Target, the ribosomal protein/NADH dehydrogenase domain-containing protein from Rhodophyta: MSWRATLSKHIHELRVVYCTKSIASAGTREFIRNEYPILKKFNPGLPIYVRPCEGAEPFVAVRLDRGKVERKTTGGMMASEVALSVKLLASSPSNLGIGTPPVLLGGENHNFAHIV

Starting nanobody, numbered sequentially along the chain: QVQLVESGGGLVQPGGSLRLSCAASGSIFSILSRGWYRQAPGKQRELVAHILLSGYTIYADSVKGRFTISRDNAKNTVYLQMNSLKPEDTAVYYCNEISLAAVLSDSDDDDEYISWGQGTQVTVSS

Folding the sequences together gives this model.
Amino acid sequence: MSWRATLSKHIHELRVVYCTKSIASAGTREFIRNEYPILKKFNPGLPIYVRPCEGAEPFVAVRLDRGKVERKTTGGMMASEVALSVKLLASSPSNLGIGTPPVLLGGENHNFAHIV
Amino acid sequence: QVQLVESGGGLVQPGGSLRLSCAASGSIFSILSRGWYRQAPGKQRELVAHILLSGYTIYADSVKGRFTISRDNAKNTVYLQMNSLKPEDTAVYYCNEISLAAVLSDSDDDDEYISWGQGTQVTVSS
Repeated sequence: MSWRATLSKHIHELRVVYCTKSIASAGTREFIRNEYPILKKFNPGLPIYVRPCEGAEPFVAVRLDRGKVERKTTGGMMASEVALSVKLLASSPSNLGIGTPPVLLGGENHNFAHIV
Repeated sequence: QVQLVESGGGLVQPGGSLRLSCAASGSIFSILSRGWYRQAPGKQRELVAHILLSGYTIYADSVKGRFTISRDNAKNTVYLQMNSLKPEDTAVYYCNEISLAAVLSDSDDDDEYISWGQGTQVTVSS
């Protein structure tokens, strides 16, 4: 089963934030366009929040077990690099032979790091 | 097939520094990211740091601020500068490369598209 089909086994939520117009978010917009239908089809119970926000630095964030949130900025990335970032975040230490199973995080409090 | 050769591991005191190198033979054209994972005894292999083709870096939280990944594309080599080492950093460090195919494929065998080195031991002992 591909990494796309098993995403909800490894994460409890995916958030994607991007600017609707900036070149820095172009890869993130393309990632959503290309991947959201497939990810939602194979993971119908997984919340996938897509947040367009003019002027925002783009990022992806996943919520893991025990409420852990991992976030990675995606400015300047190609769509394939955004997809890899999601795959790697979902592949944290508890799940995987990608050498890094998911880092587990409790779900009640998200504390997204400030945008750097 | 890409061959990855790690070097630079060793024994170091807490607070010390090491620099790991990973030389790759083969084309980097199809490689989306390169970097380092580690595995401590009795634990699963975990991400340490990766550098993407675009230059964007990804770090595990446990090493952020202490470790720095960099690359020399002319030498097909990535480097991991490890500062402020702690006993918890003791592990075998593996270089790896993730091909574009690992992301684009619907294959359920991700290991087909990830190349691993043989590993180099890093020991931080008080």

All structures and outcomes described here were predicted rather than measured, and may not reflect real binding.

For binding to the target, I58D was predicted to be highly beneficial. The starting nanobody had no reliable placement, whereas Asp58 in CDR2 lay against target Lys72 and formed a salt bridge with it. Replacing a hydrophobic side chain with a complementary charge probably anchored the loop. This design became the incumbent.

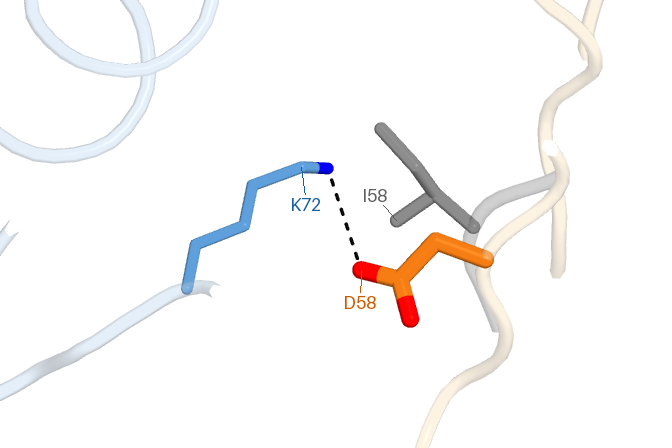
I58D beside target Lys72, with the old binder laid onto the new pose (old side chain gray, new orange, target residues blue). Here and below, any dashes link polar atoms that lie close in one sampled model; the text counts only contacts that most of the models share.

For the L32F, L52Y and D58E variant, the computed strength of binding shrank sharply. In the incumbent, Leu32 of CDR1 rested on target Ser80, Glu81 and Leu84, and Leu52 of CDR2 on target Met77 and Glu81. With both enlarged and the acid facing Lys72 lengthened, no dependable pose emerged. Crowding was plausible, but no single mutation could be blamed.

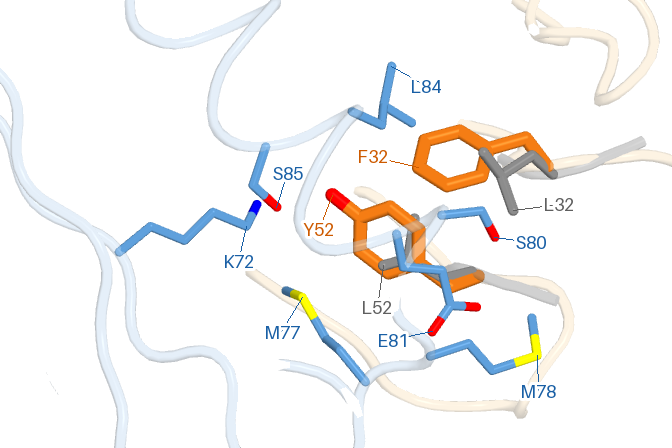
L32F and L52Y laid onto the earlier pose, near target Met77, Ser80, Glu81 and Leu84.

The predicted outcome of L52F for engagement of the target was a loss. Phe52 still met target Met77 and Glu81, but the binder moved, bringing its Val103 onto target Ala83 and ending the packing of Asp58 on target Lys72. The larger ring may have been accommodated at that anchor's expense, and Leu52 stayed.

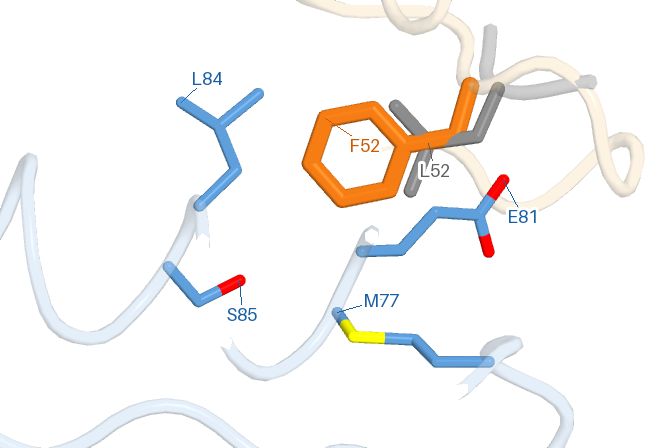
L52F with target Met77, Glu81, Leu84 and Ser85.

Predicted affinity for Y56E, L100E and I114E together was severely compromised, and the binder could not be placed reliably. Tyr56 in CDR2 had covered target Lys72 and Met77 and hydrogen-bonded to Thr73. In CDR3, Leu100 had only grazed target Ser80, and Ile114 had no lasting contact. Losing the tyrosine contacts or adding so much negative charge could have been responsible.

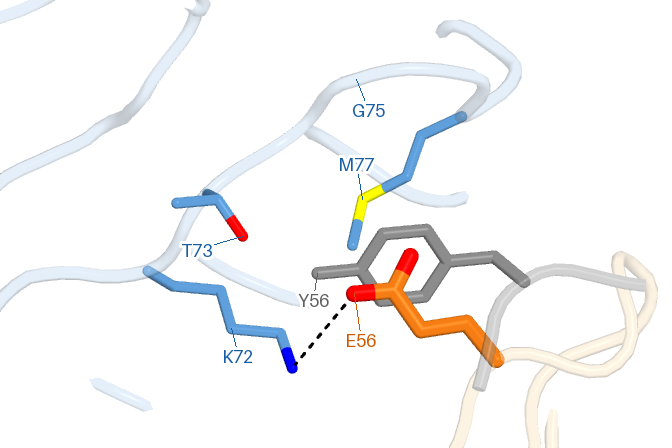
Y56E with target Lys72, Thr73, Gly75 and Met77.

L52F with D110E rendered the binder less potent in modelled binding. Phe52 kept the leucine's partners, and the pose again shifted to put Val103 on target Ala83. In CDR3, the salt bridge from Asp110 to target Lys87 gave way to a faint contact between Glu110 and target Ile98. Since L52F alone had also been unfavorable, the role of D110E was unclear. The incumbent stood.

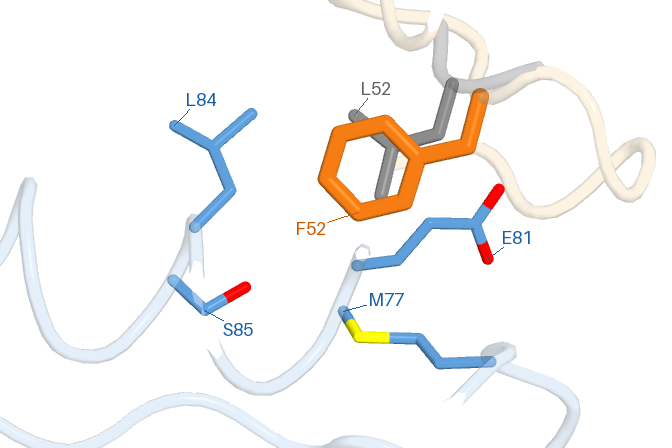
L52F among target Met77, Glu81, Leu84 and Ser85.

For binding to the target, combining L32D, L53Y and D106T was expected to be highly detrimental. No credible pose remained. Leu53 in CDR2 had leaned on target Met78, with a backbone hydrogen bond to Glu81, while Asp106 in CDR3 had scarcely reached target Met1. An acid at position 32, facing target Glu81 and Leu84, was a likely liability, though not isolated here.

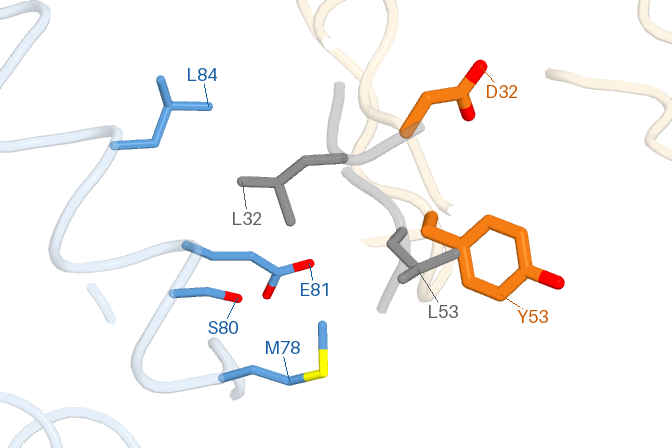
L32D and L53Y laid onto the earlier pose, near target Met78, Ser80, Glu81 and Leu84.

For the A102Q variant, the predicted strength of binding fell steeply. Ala102 in CDR3 had made a backbone hydrogen bond to target Lys87, which Gln102 merely brushed in a displaced pose. A close backbone approach there probably required a small side chain.

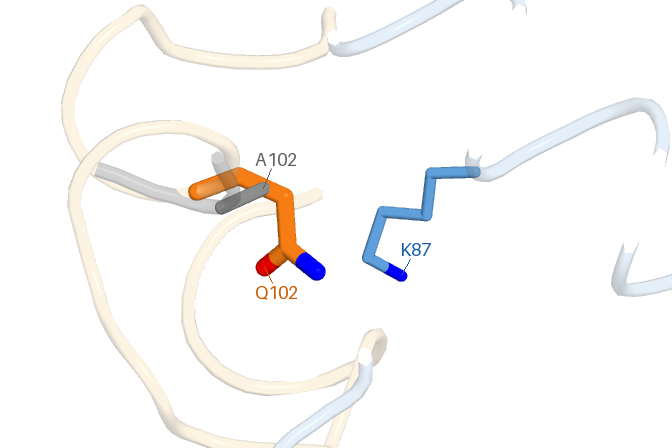
A102Q beside target Lys87.

The computed outcome of S54R for engagement was a large loss. Ser54 in CDR2 had hydrogen-bonded to target Glu81 through both backbone and hydroxyl, and arginine left the binder without a settled position. Although its charge complemented glutamate, it was probably too long for a site suited to serine.

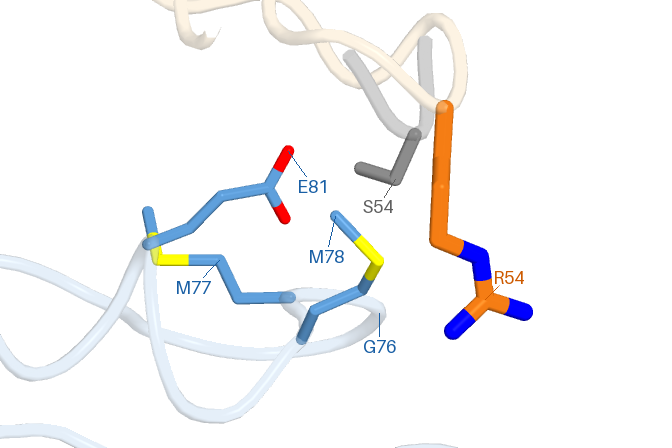
S54R with target Gly76, Met77, Met78 and Glu81.

Predicted affinity for L53A was essentially unaltered. Alanine gave up the packing on target Met78 but kept the backbone hydrogen bond to Glu81, and a shift brought binder Val103 onto target Ala83. The leucine side chain thus appeared dispensable, although the incumbent was retained.

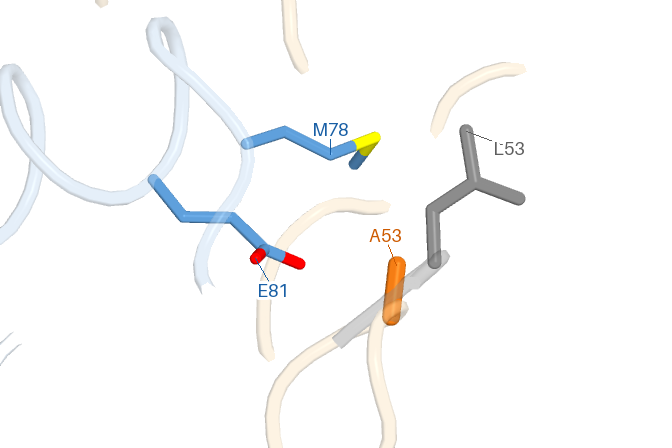
L53A with target Met78 and Glu81.

L32V with D106Q rendered the binder less potent in predicted binding. In an altered pose, Val32 held target Glu81 and Leu84 but lost Ser80, while Gln106 only skimmed target Met1 and Ser2. Valine may have been too short to cover this helical patch. Neither mutation was kept.

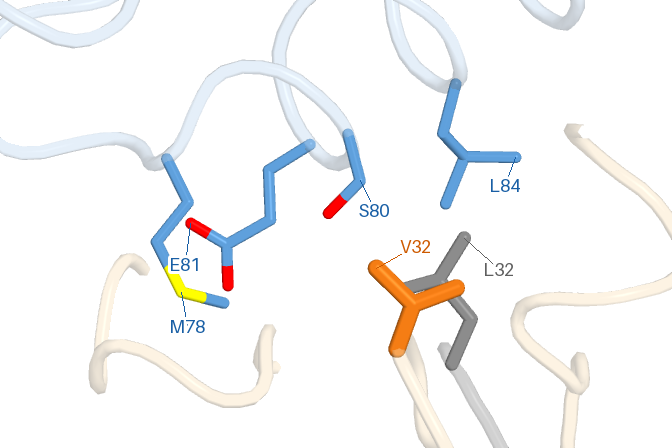
L32V with target Met78, Ser80, Glu81 and Leu84.

For binding to the target, L32I with L53A was computed to be beneficial. Ile32 retained target Ser80, Glu81 and Leu84, and Ala53 kept its backbone bond, although the binder moved and Asp58 stopped packing on target Lys72. Because L53A alone had been neutral, isoleucine probably supplied the gain, alone or in concert with alanine, perhaps through its different branching. This design became the incumbent.

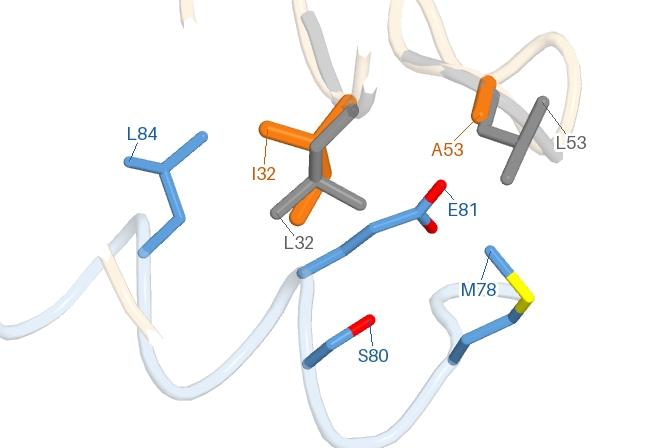
L32I and L53A with target Met78, Ser80, Glu81 and Leu84.

For the F29S, Y56V and D110E variant, the modelled strength of binding grew. Val56 traded the tyrosine's contacts with target Lys72 and Thr73 for one with Gly76, keeping Met77. Glu110 preserved the salt bridge to target Lys87 and also lay against it, while position 29 in CDR1 stayed out of steady contact. A compact valine may have suited the glycine-containing loop, but credit could not be apportioned. All three mutations were carried forward.

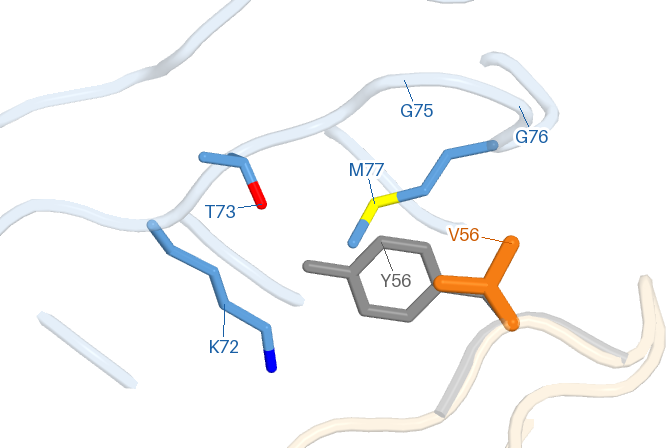
Y56V with target Lys72, Thr73, Gly75, Gly76 and Met77.

The predicted outcome of I32E for engagement was a large loss. In a shifted pose, Glu32 kept the same neighbors and added hydrogen bonds to target Ser80 and the Glu81 backbone. However, it sat close to the negative charge of Glu81. Repulsion and the cost of burying a carboxylate probably outweighed the new bonds.

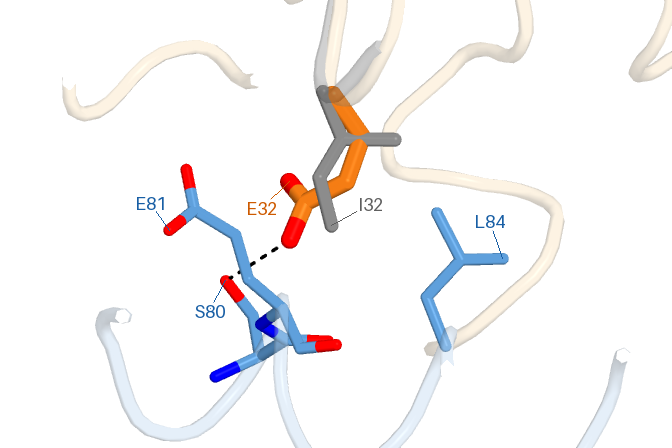
I32E near target Ser80, Glu81 and Leu84, with the old binder laid onto the new pose.

Expected affinity for S54H was severely compromised. His54 kept the backbone bond to target Glu81 and pressed against that residue, but lost serine's side-chain hydrogen bond and its contact with target Met78. The binder moved, taking Val56 off target Gly76 and Met77. As with arginine, bulk seemed poorly tolerated.

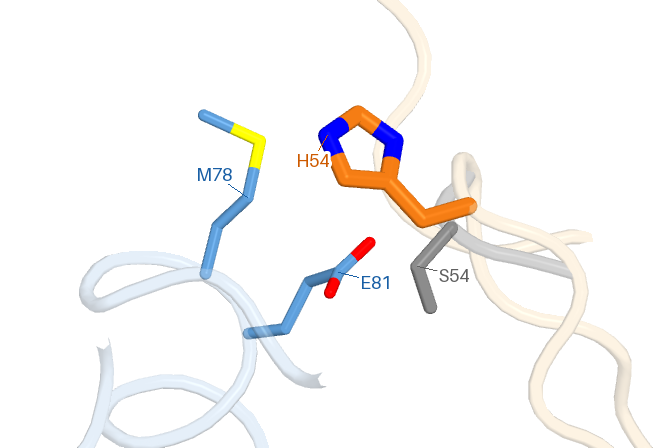
S54H near target Met78 and Glu81, with the old binder laid onto the new pose.

S33A, L52F and L104T together rendered the binder more potent in computed binding. Ala33 in CDR1, like serine, only grazed target Leu84, Phe52 kept Met77 and Glu81, and Thr104 in CDR3 lost a marginal contact with target Arg4. Binder Val103 gained target Ala83, while binder His50 lost a hydrogen bond to target Lys72. The earlier setbacks with L52F suggested that its effect depended on surrounding residues, or that its companions compensated. This design became the incumbent.

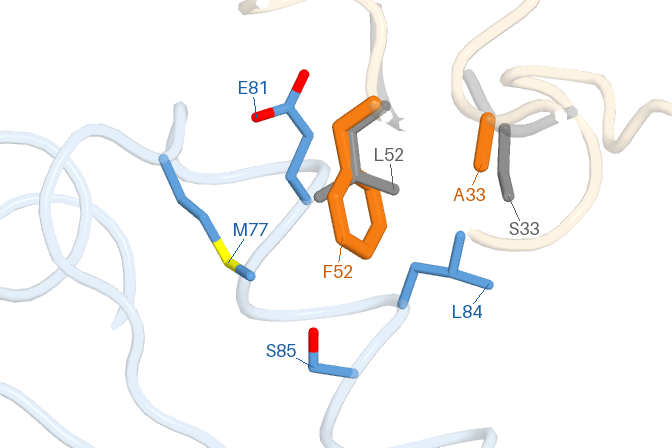
L52F and S33A with target Met77, Glu81, Leu84 and Ser85.

For binding to the target, the set I28T, D111S and I114V was predicted to be neutral. None of these CDR1 and CDR3 positions made steady contact before or after. A shift let binder Asp106 engage target Met1 and Asp108 bond to target Ser2, but drew Ile32 off Ser80 and Glu81. These changes may have cancelled, and the incumbent remained.

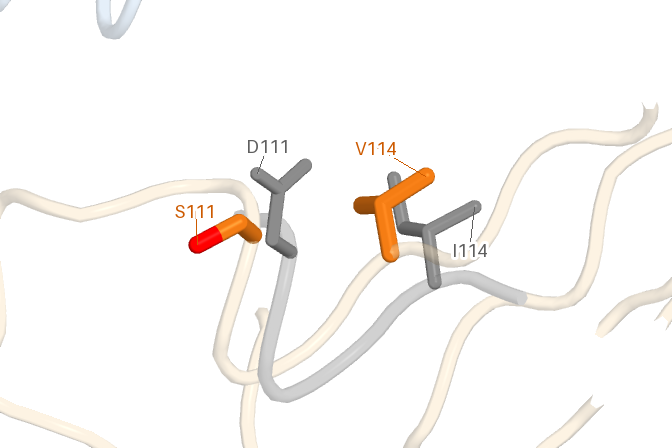
I114V and D111S, with no target residue close enough to draw.

For the I32R, L100F and S105T variant, the expected strength of binding shrank greatly. Arg32 hardly reached the patch isoleucine had covered, and Phe100 and Thr105 in CDR3 made no persistent contact. The displaced binder set its Ile98 on target Leu88 and paired Glu112 with target Lys87. However, Ala102 and Val103 lost their backbone bonds to target Lys87 and Arg4, and Val103 left Ala83. Charge at position 32 was again a plausible cause.

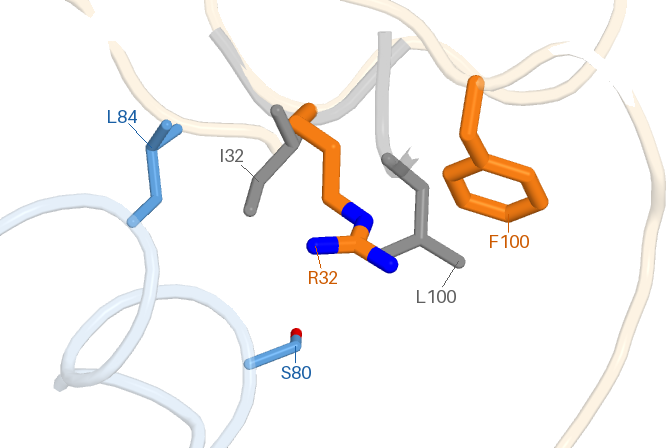
I32R and L100F near target Ser80 and Leu84, with the old binder laid onto the new pose.

The modelled outcome of S99T, D111S and I114V for engagement was no appreciable change. These CDR3 positions lacked stable target contacts in either form. Binder Ile32 lost its packing on target Ser80 and Glu81, and the contacts did not explain why this carried no evident cost. The mutations were not adopted.

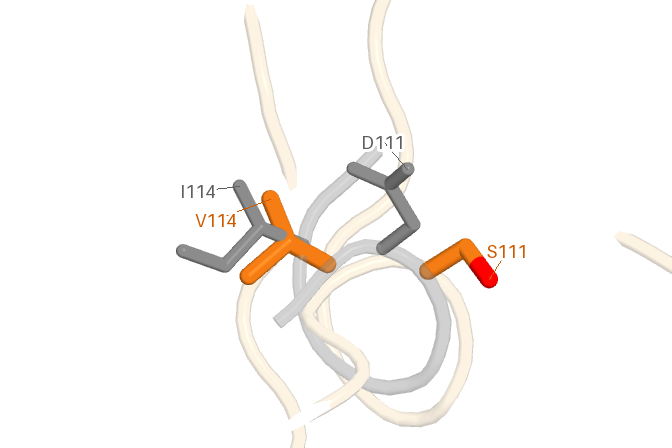
I114V and D111S, with no target residue within drawing range.

The best design overall carried F29S, L32I, S33A, L52F, L53A, Y56V, I58D, L104T and D110E, and was predicted to bind far better than the start, with a confidently modelled interface: QVQLVESGGGLVQPGGSLRLSCAASGSISSIIARGWYRQAPGKQRELVAHIFASGVTDYADSVKGRFTISRDNAKNTVYLQMNSLKPEDTAVYYCNEISLAAVTSDSDDEDEYISWGQGTQVTVSS

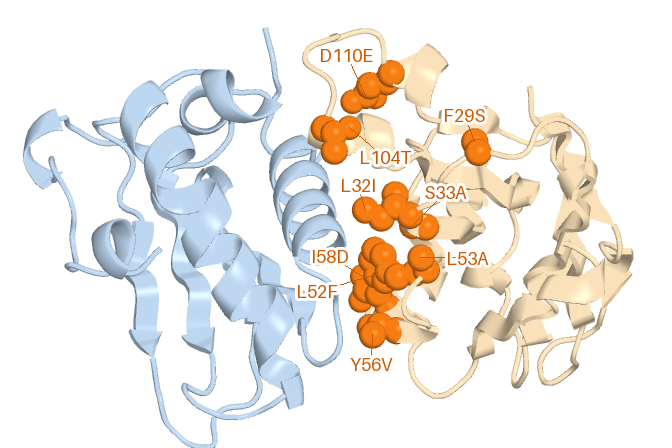
The final complex, with the target pale blue, the binder pale orange and side chains differing from the start as orange spheres.

Overall, the predictions favored a binder that covered the target helix around Glu81 and Leu84 and the preceding loop. They preferred a medium-sized aliphatic residue at binder position 32, best isoleucine, a small serine at 54 to hydrogen-bond with target Glu81, and aspartate at 58 opposite target Lys72. Hydrophobic residues at 52 and 56 covered target Met77, with Phe52 accepted only in the later combination, and alanine sufficed for the backbone bond at 53. In CDR3, Ile98 and Val103 rested on target Leu84, Ala102 and Val103 made backbone bonds to target Lys87 and Arg4, and Asp108 bonded to the backbone of target Met1. The predictions disfavored charge at 32 and larger side chains at 54 or 102, even where a new hydrogen bond or complementary charge seemed available.